# Mutational analysis of a minibinder against a PaaI family thioesterase

The target is a PaaI family thioesterase from Solirubrobacterales.

Target sequence: MTDRPDPAALAARFATVLEVPVHRALEVRFADPDDPTQGLLLPVRGLALNPQRVLHGGLVPTLLDVAAYLTVVPHLRPGTNAVTHTAQASLARAVPEGATVRFVGHLDRIGRTLAFCGARAYDGDRLVATGTLVKSIVPLPDGSARDA

Starting minibinder sequence: DDEDSASATYSFTFVNLNGDDDDDDDDIYSLTMIETLYVYKDGEEIEPLESTSESYLTKEQLEEMLEILLEIFGATKITEDGEIKLNFTQDYN

All structures and binding effects described here are computed, and only experiments could confirm them.

## 1. Y10Q

The Y10Q mutant ranks higher than the starting design and becomes the baseline. Tyr10, on the binder's first strand, lies against target Thr132 and hydrogen-bonds to it, whereas glutamine only grazes Thr132 and Gln88. Elsewhere, binder Glu35 and Ser51 gain hydrogen bonds to target Thr130 and Ser90, respectively, and binder Leu37 meets Thr130. Removing the ring may let the neighbouring strands settle more closely.

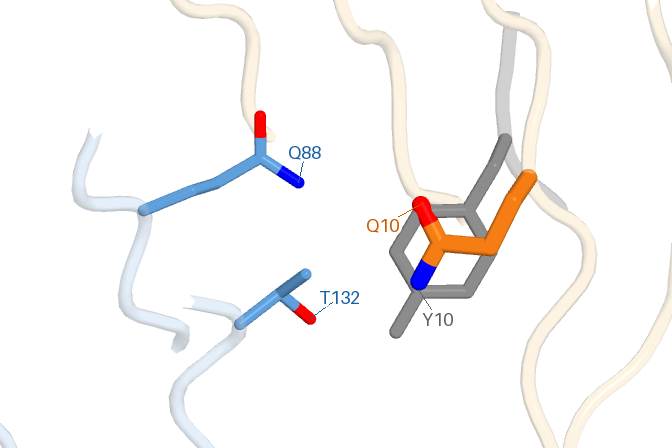
Y10Q beside target Gln88 and Thr132, with the old side chain in gray, the new one in orange and target residues in blue. These views use one predicted model apiece and draw its polar contacts as dashes; the text follows the consensus of the predictions, so the two can differ.

## 2. S55T and Q61W

Combining S55T with Q61W puts the mutant far behind in the prediction. In the baseline, Ser55 on the binder's third strand hydrogen-bonds to target Thr86, and Gln61 on its helix rests against target Leu114. The mutant cannot be placed reliably on the target. Added bulk, especially tryptophan's, may crowd the interface, but the two effects cannot be separated.

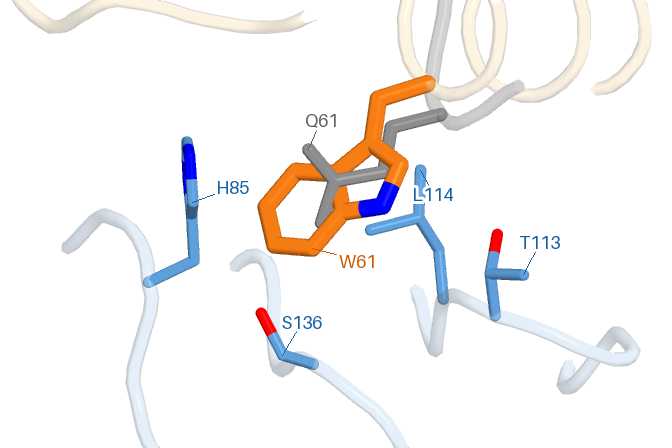
Q61W with target His85, Thr113, Leu114 and Ser136.

## 3. V39E and E47Q

With V39E and E47Q, the design comes out ahead, and both mutations enter the baseline. Val39, on the binder's second strand, only brushes target Ala92 and Arg93, while glutamate forms a salt bridge with Arg93. Binder loop residue 47 makes no lasting contact in either form. Binder Ser51 also trades its hydrogen bond to target Gln88 for one to the Ala89 backbone. The new charge pair is a plausible source of the gain, although it is not tested alone.

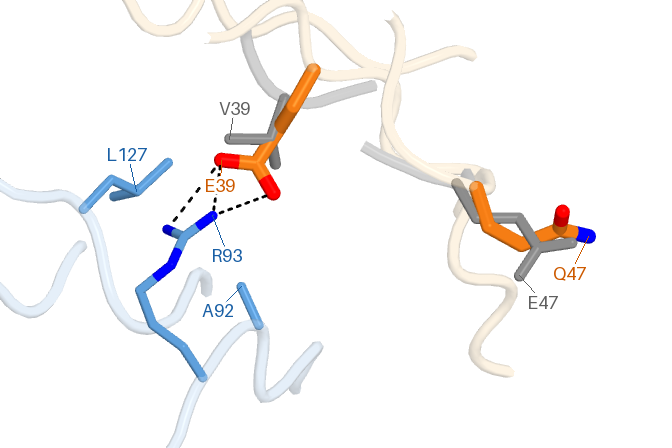
V39E and E47Q with target Ala92, Arg93 and Leu127.

## 4. T52D and E60I

T52D together with E60I leaves the ranking about level, and neither is kept. Binder residue 52, on the third strand, skims target Gln88 as either threonine or aspartate. On the helix, isoleucine gives up the salt bridge from Glu60 to target Arg112 and most of its contact with Thr113. That bridge therefore appears dispensable, unless T52D offsets its loss.

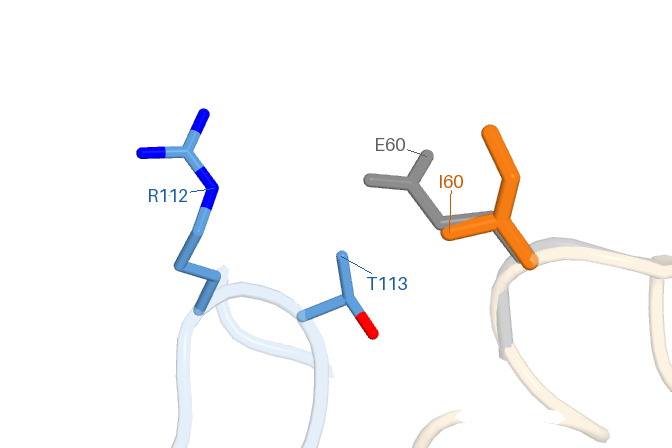
E60I with target Arg112 and Thr113.

## 5. L31A, S53A and I72L

The mutant carrying L31A, S53A and I72L underperforms in silico and is set aside. Binder residue 31 has no persistent target contact before or after. Ala53 sits against target Gln88, which serine only grazes, and Leu72 on the helix meets target Asp108 instead of Arg109. Binder Ser51 loses its hydrogen bond to the target's Ala89 backbone and its packing with Ser90. These losses may matter, but cannot be assigned to one mutation.

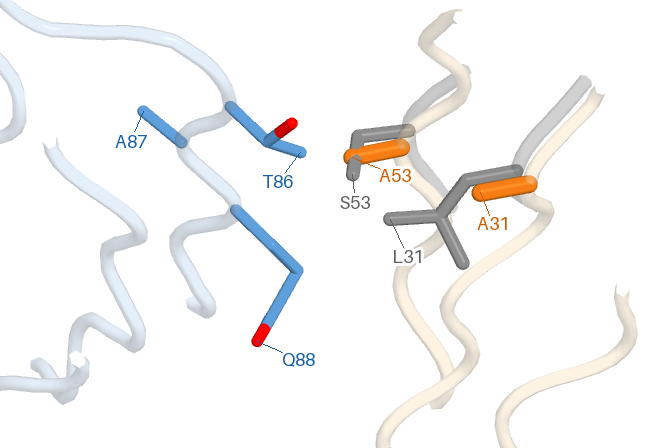
S53A and L31A with target Thr86, Ala87 and Gln88.

## 6. E60R and E71K

The pair E60R and E71K ranks lower, so the baseline stands. Glu60 and Glu71, both on the binder's helix, form salt bridges with target Arg112 and Arg109, respectively, and neither replacement keeps a stable contact. Since losing the Glu60 bridge was tolerated in mutant 4, the likelier causes are the loss of the Glu71 bridge or repulsion between the new positive charges and the arginines.

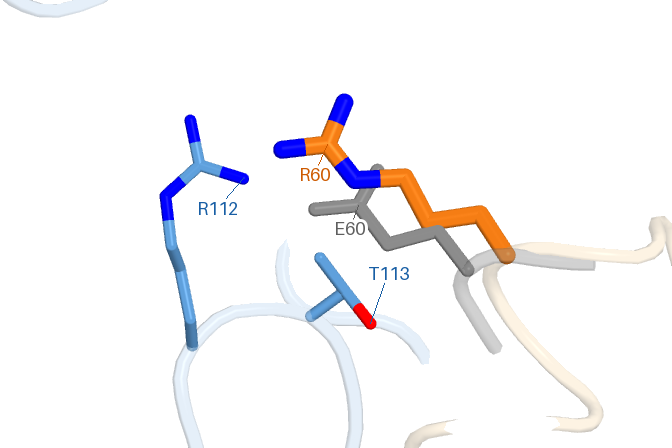
E60R with target Arg112 and Thr113.

## 7. L49V

L49V makes essentially no difference to the prediction and is not adopted. Leu49, on the binder's third strand, lies against target Ser90 and Leu91. The shorter valine scarcely reaches them, and binder Ser51 loses its packing with Ser90. A smaller hydrophobic residue seems sufficient here.

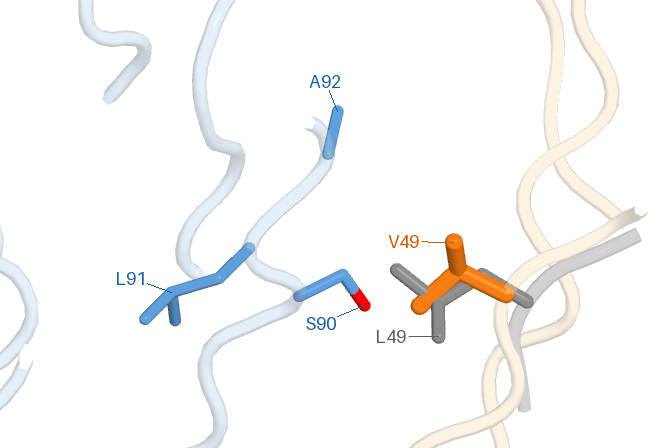
L49V with target Ser90, Leu91 and Ala92.

## 8. M33Y

M33Y makes the design far less likely to bind, by the model, and is discarded. Met33, on the binder's second strand, spans target Thr86, Gln88 and Thr132, while tyrosine retains only the latter two. Binder Glu35 shifts its hydrogen bond from target Thr130 to Thr132, and binder Ser51 bonds to Gln88 instead of the Ala89 backbone. A rigid ring probably fits poorly where a flexible chain can adapt, displacing its neighbours.

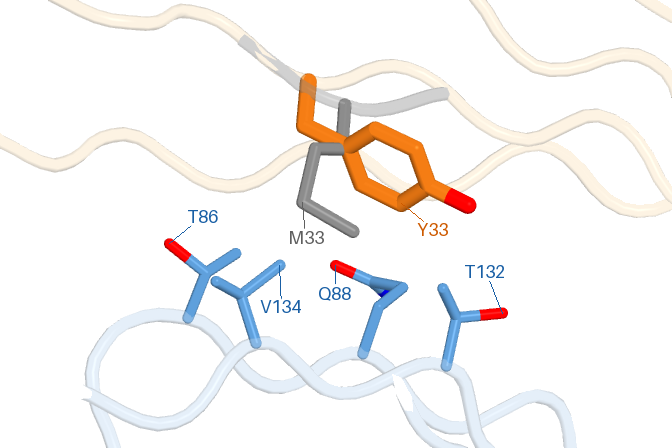
M33Y with target Thr86, Gln88, Thr132 and Val134.

## 9. E64I and F73M

Introducing E64I and F73M drops the design far below the baseline. Glu64, on the binder's helix, hydrogen-bonds to the backbone of target Arg112, Thr113 and Leu114, and to the Thr113 side chain. Binder Phe73 lies against target Asp108 and Phe116. The mutant has no dependable docked arrangement. Isoleucine's side chain cannot accept hydrogen bonds, making the loss of this network a likely cause, though removing the phenylalanine ring may contribute.

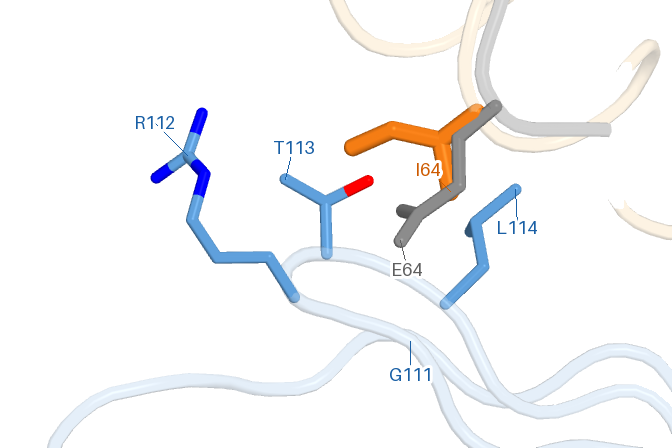
E64I, superimposed on the earlier design's pose, with target Gly111, Arg112, Thr113 and Leu114.

## 10. D1S and S53A

D1S paired with S53A outperforms the baseline in silico, and both are carried forward. The binder's first residue holds no regular contact in either form. On the third strand, Ala53 again nestles against target Gln88, while binder Met33 withdraws from it. Alanine's methyl group may suit this close approach, although an effect of removing the terminal aspartate is not excluded. The result suggests that the setback in mutant 5 involves L31A or I72L.

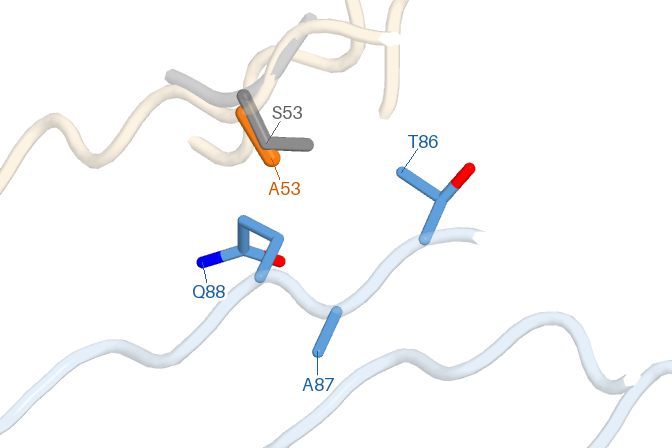
S53A with target Thr86, Ala87 and Gln88.

## 11. E35L

The E35L mutant falls far behind in the prediction and is dropped. Glu35, on the binder's second strand, hydrogen-bonds to target Ser90 and Thr130, whereas leucine merely leans against Gln88. Binder Ser51 also loses its hydrogen bond to Ser90, and new bonds from binder Gln10 to target Gln88 and Thr132 do not compensate. This hydroxyl-rich patch appears to need a polar partner.

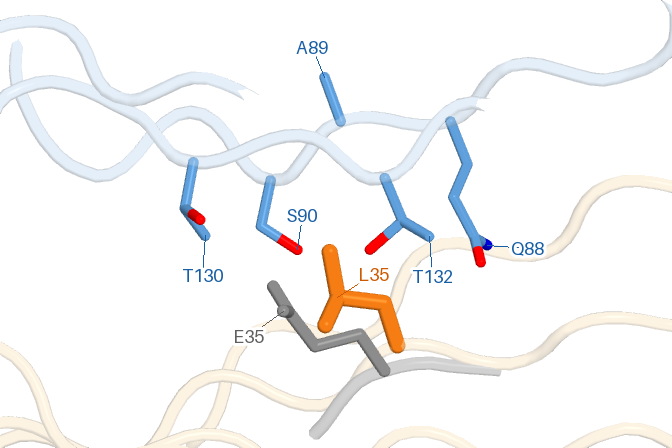
E35L with target Gln88, Ala89, Ser90, Thr130 and Thr132.

## 12. A53S and F73H

With A53S and F73H, the design ranks lower, and neither mutation is retained. The restored binder Ser53 hydrogen-bonds to target Gln88. His73, however, only brushes target Arg109, abandoning phenylalanine's contacts with Asp108 and Phe116. Along the binder's helix, Glu60, Gln61 and Met65 lose packing with target Thr113, Leu114 and Phe116, respectively. The more polar ring may loosen the helix's hold, but reversing S53A could also carry a cost.

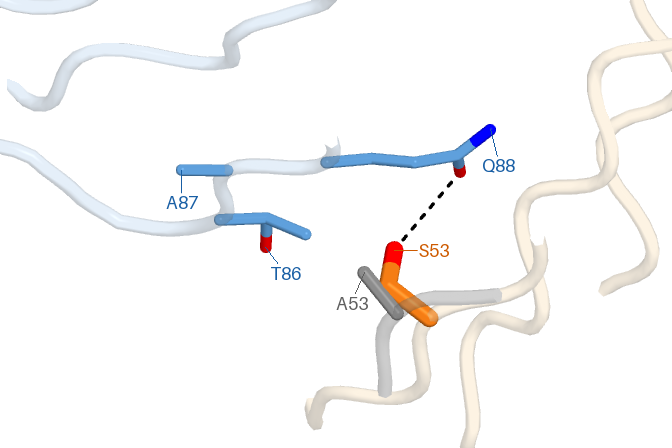
A53S with target Thr86, Ala87 and Gln88.

## 13. D24N, L49V and L69A

Together, D24N, L49V and L69A underperform in silico, leaving the baseline unchanged. Binder loop residue 24 has no sustained contact either way, and Val49 again scarcely reaches target Ser90 and Leu91. On the helix, alanine loses the contact that Leu69 makes with target Phe116. Because L49V alone was neutral on an earlier baseline, this lost hydrophobic contact is the leading explanation, though binder Ser51 also releases the target's Ala89 backbone.

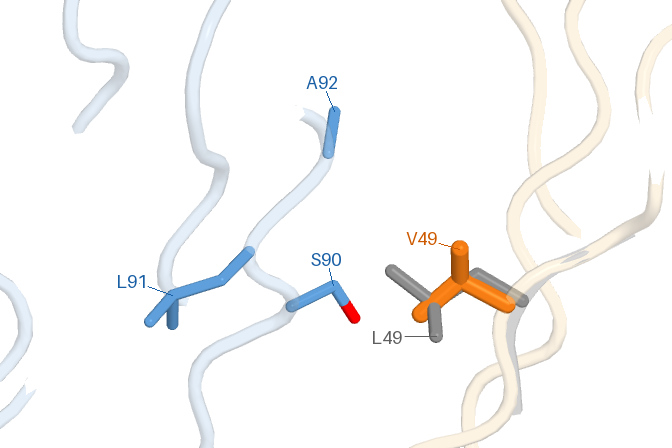
L49V with target Ser90, Leu91 and Ala92.

## 14. D4Y, M65L and I72V

The combination of D4Y, M65L and I72V comes out ahead in the prediction and becomes the baseline. On the binder's first strand, Tyr4 reaches target Leu127, where aspartate had no settled contact. On the helix, Leu65 keeps methionine's contact with target Phe116 but not those with Leu114 and Val134, and Val72 preserves the contact with Arg109. Covering Leu127 with an aromatic ring could explain the gain, but none of these mutations is isolated.

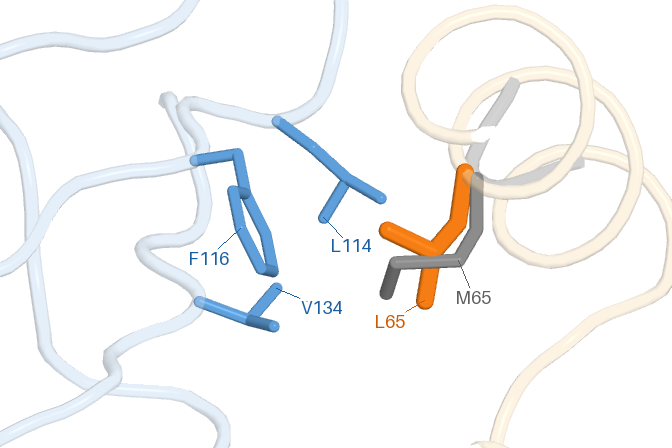
M65L with target Leu114, Phe116 and Val134.

## 15. L49E and Y92E

A mutant with L49E and Y92E ranks far lower and is rejected. Binder Glu49 has little of leucine's contact with target Ser90 and Leu91. In the binder's terminal loop, Tyr92 lies against target Arg120 and Thr130, while glutamate instead forms a salt bridge and a backbone hydrogen bond with Arg120. Binder Leu65 also leaves target Phe116. The new bridge apparently cannot repay the lost packing or the cost of a charge at position 49, and either mutation could dominate.

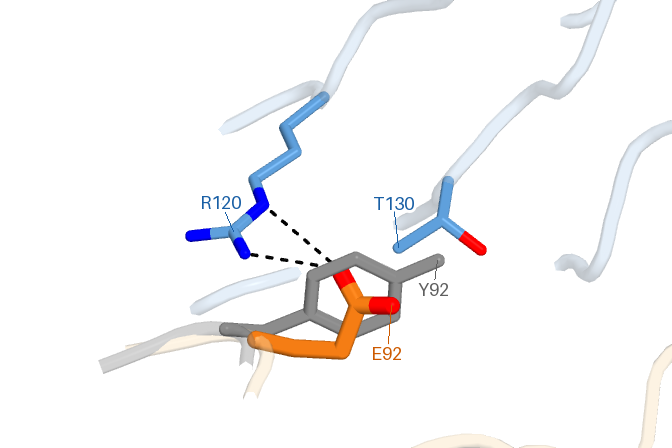
Y92E with target Arg120 and Thr130.

## 16. Q90R

Q90R ranks on a par with the baseline and is not kept. Gln90, on the binder's fifth strand, does not consistently engage the target. Arginine lies against target His106, hydrogen-bonds to it and forms a salt bridge with Asp108. The contacts do not explain why these additions bring no predicted benefit.

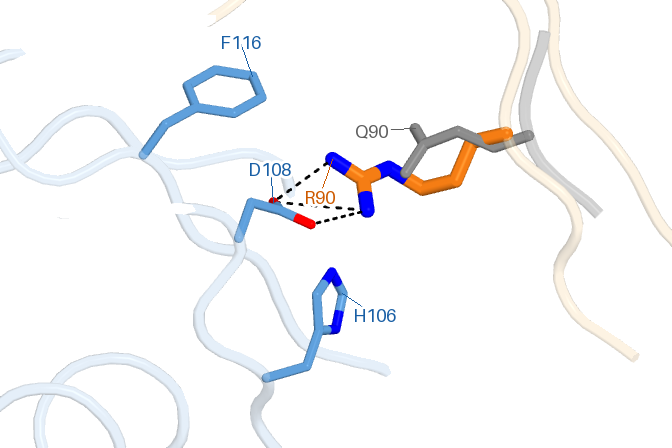
Q90R with target His106, Asp108 and Phe116.

## 17. M33L, L57M and T89E

M33L, L57M and T89E together leave the prediction roughly unchanged, so the baseline stays. Binder Leu33 keeps the contact with target Thr132 and exchanges Thr86 for Gln88. Met57, on the binder's third strand, rests against target His85 as leucine does, and binder residue 89 remains unengaged. Both interface positions appear to accept a similarly sized aliphatic chain, in contrast to the tyrosine tried at 33.

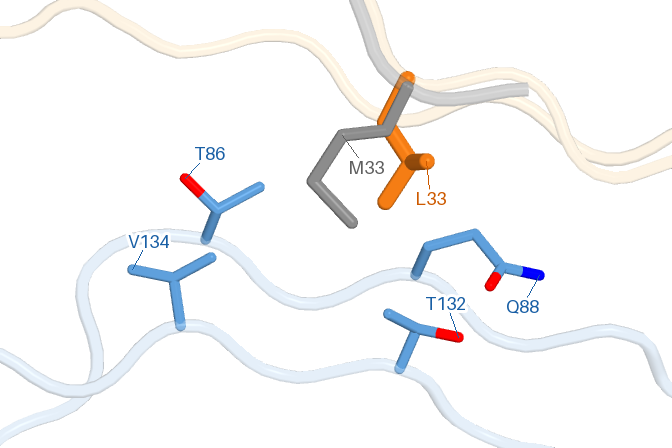
M33L with target Thr86, Gln88, Thr132 and Val134.

## 18. M33L, L49V and Q90R

Bringing M33L, L49V and Q90R together yields much the same ranking, and none is adopted. Binder Leu33 again meets target Gln88 and Thr132, Val49 touches Ser90 but not Leu91, and binder Arg90 bonds to target His106 and Asp108. Mutations tolerated in earlier mutants thus give no predicted advantage in combination.

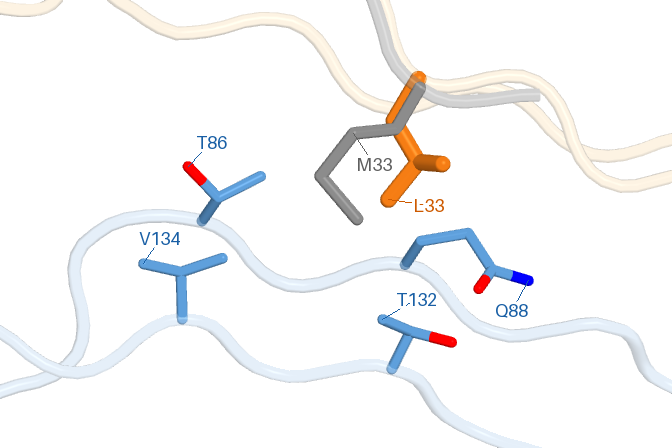
M33L with target Thr86, Gln88, Thr132 and Val134.

## The final design and the target's preferences

The best design is mutant 14, which carries D1S, D4Y, Y10Q, V39E, E47Q, S53A, M65L and I72V. It ranks far higher than the starting design, and its interface is predicted with confidence.

Final sequence: SDEYSASATQSFTFVNLNGDDDDDDDDIYSLTMIETLYEYKDGEEIQPLESTAESYLTKEQLEELLEILLEVFGATKITEDGEIKLNFTQDYN

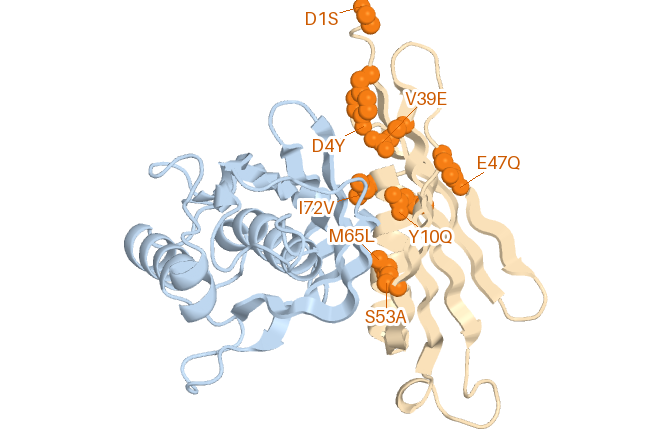
The final complex, with the target in pale blue, the binder in pale orange and side chains that differ from the start as orange spheres.

Along the target strand from His85 to Leu91, the predictions favor compact side chains and well-placed hydrogen bonds. Binder Glu35, bonded to target Ser90 and Thr130, has the clearest support, with Ser51, Ser55 and the Tyr56 backbone adding further bonds. Binder position 33 suits methionine or leucine, 49 leucine or valine, and 53 probably alanine. Glutamine is preferred to tyrosine at 10.

On the binder's helix, they favor hydrophobic residues around target Phe116, at positions 65, 68, 69 and 73, supported by Phe12 from the first strand. Glu64 appears to anchor the target's Gly111–Leu114 segment. Acidic residues at binder positions 39, 60 and 71 complement target Arg93, Arg112 and Arg109, although the bridge from 60 seems optional. Binder Tyr4 and Tyr92 cover target Leu127 and the Arg120–Thr130 patch, respectively.

The predictions weigh most clearly against tyrosine at binder position 33 and leucine at 35. Combined mutants also suggest avoiding added bulk at 55 and 61, positive charges facing the arginines, loss of Glu64, weaker hydrophobic packing at 69 and 73, and glutamate at 49 and 92. An extra salt bridge does not by itself ensure better predicted binding.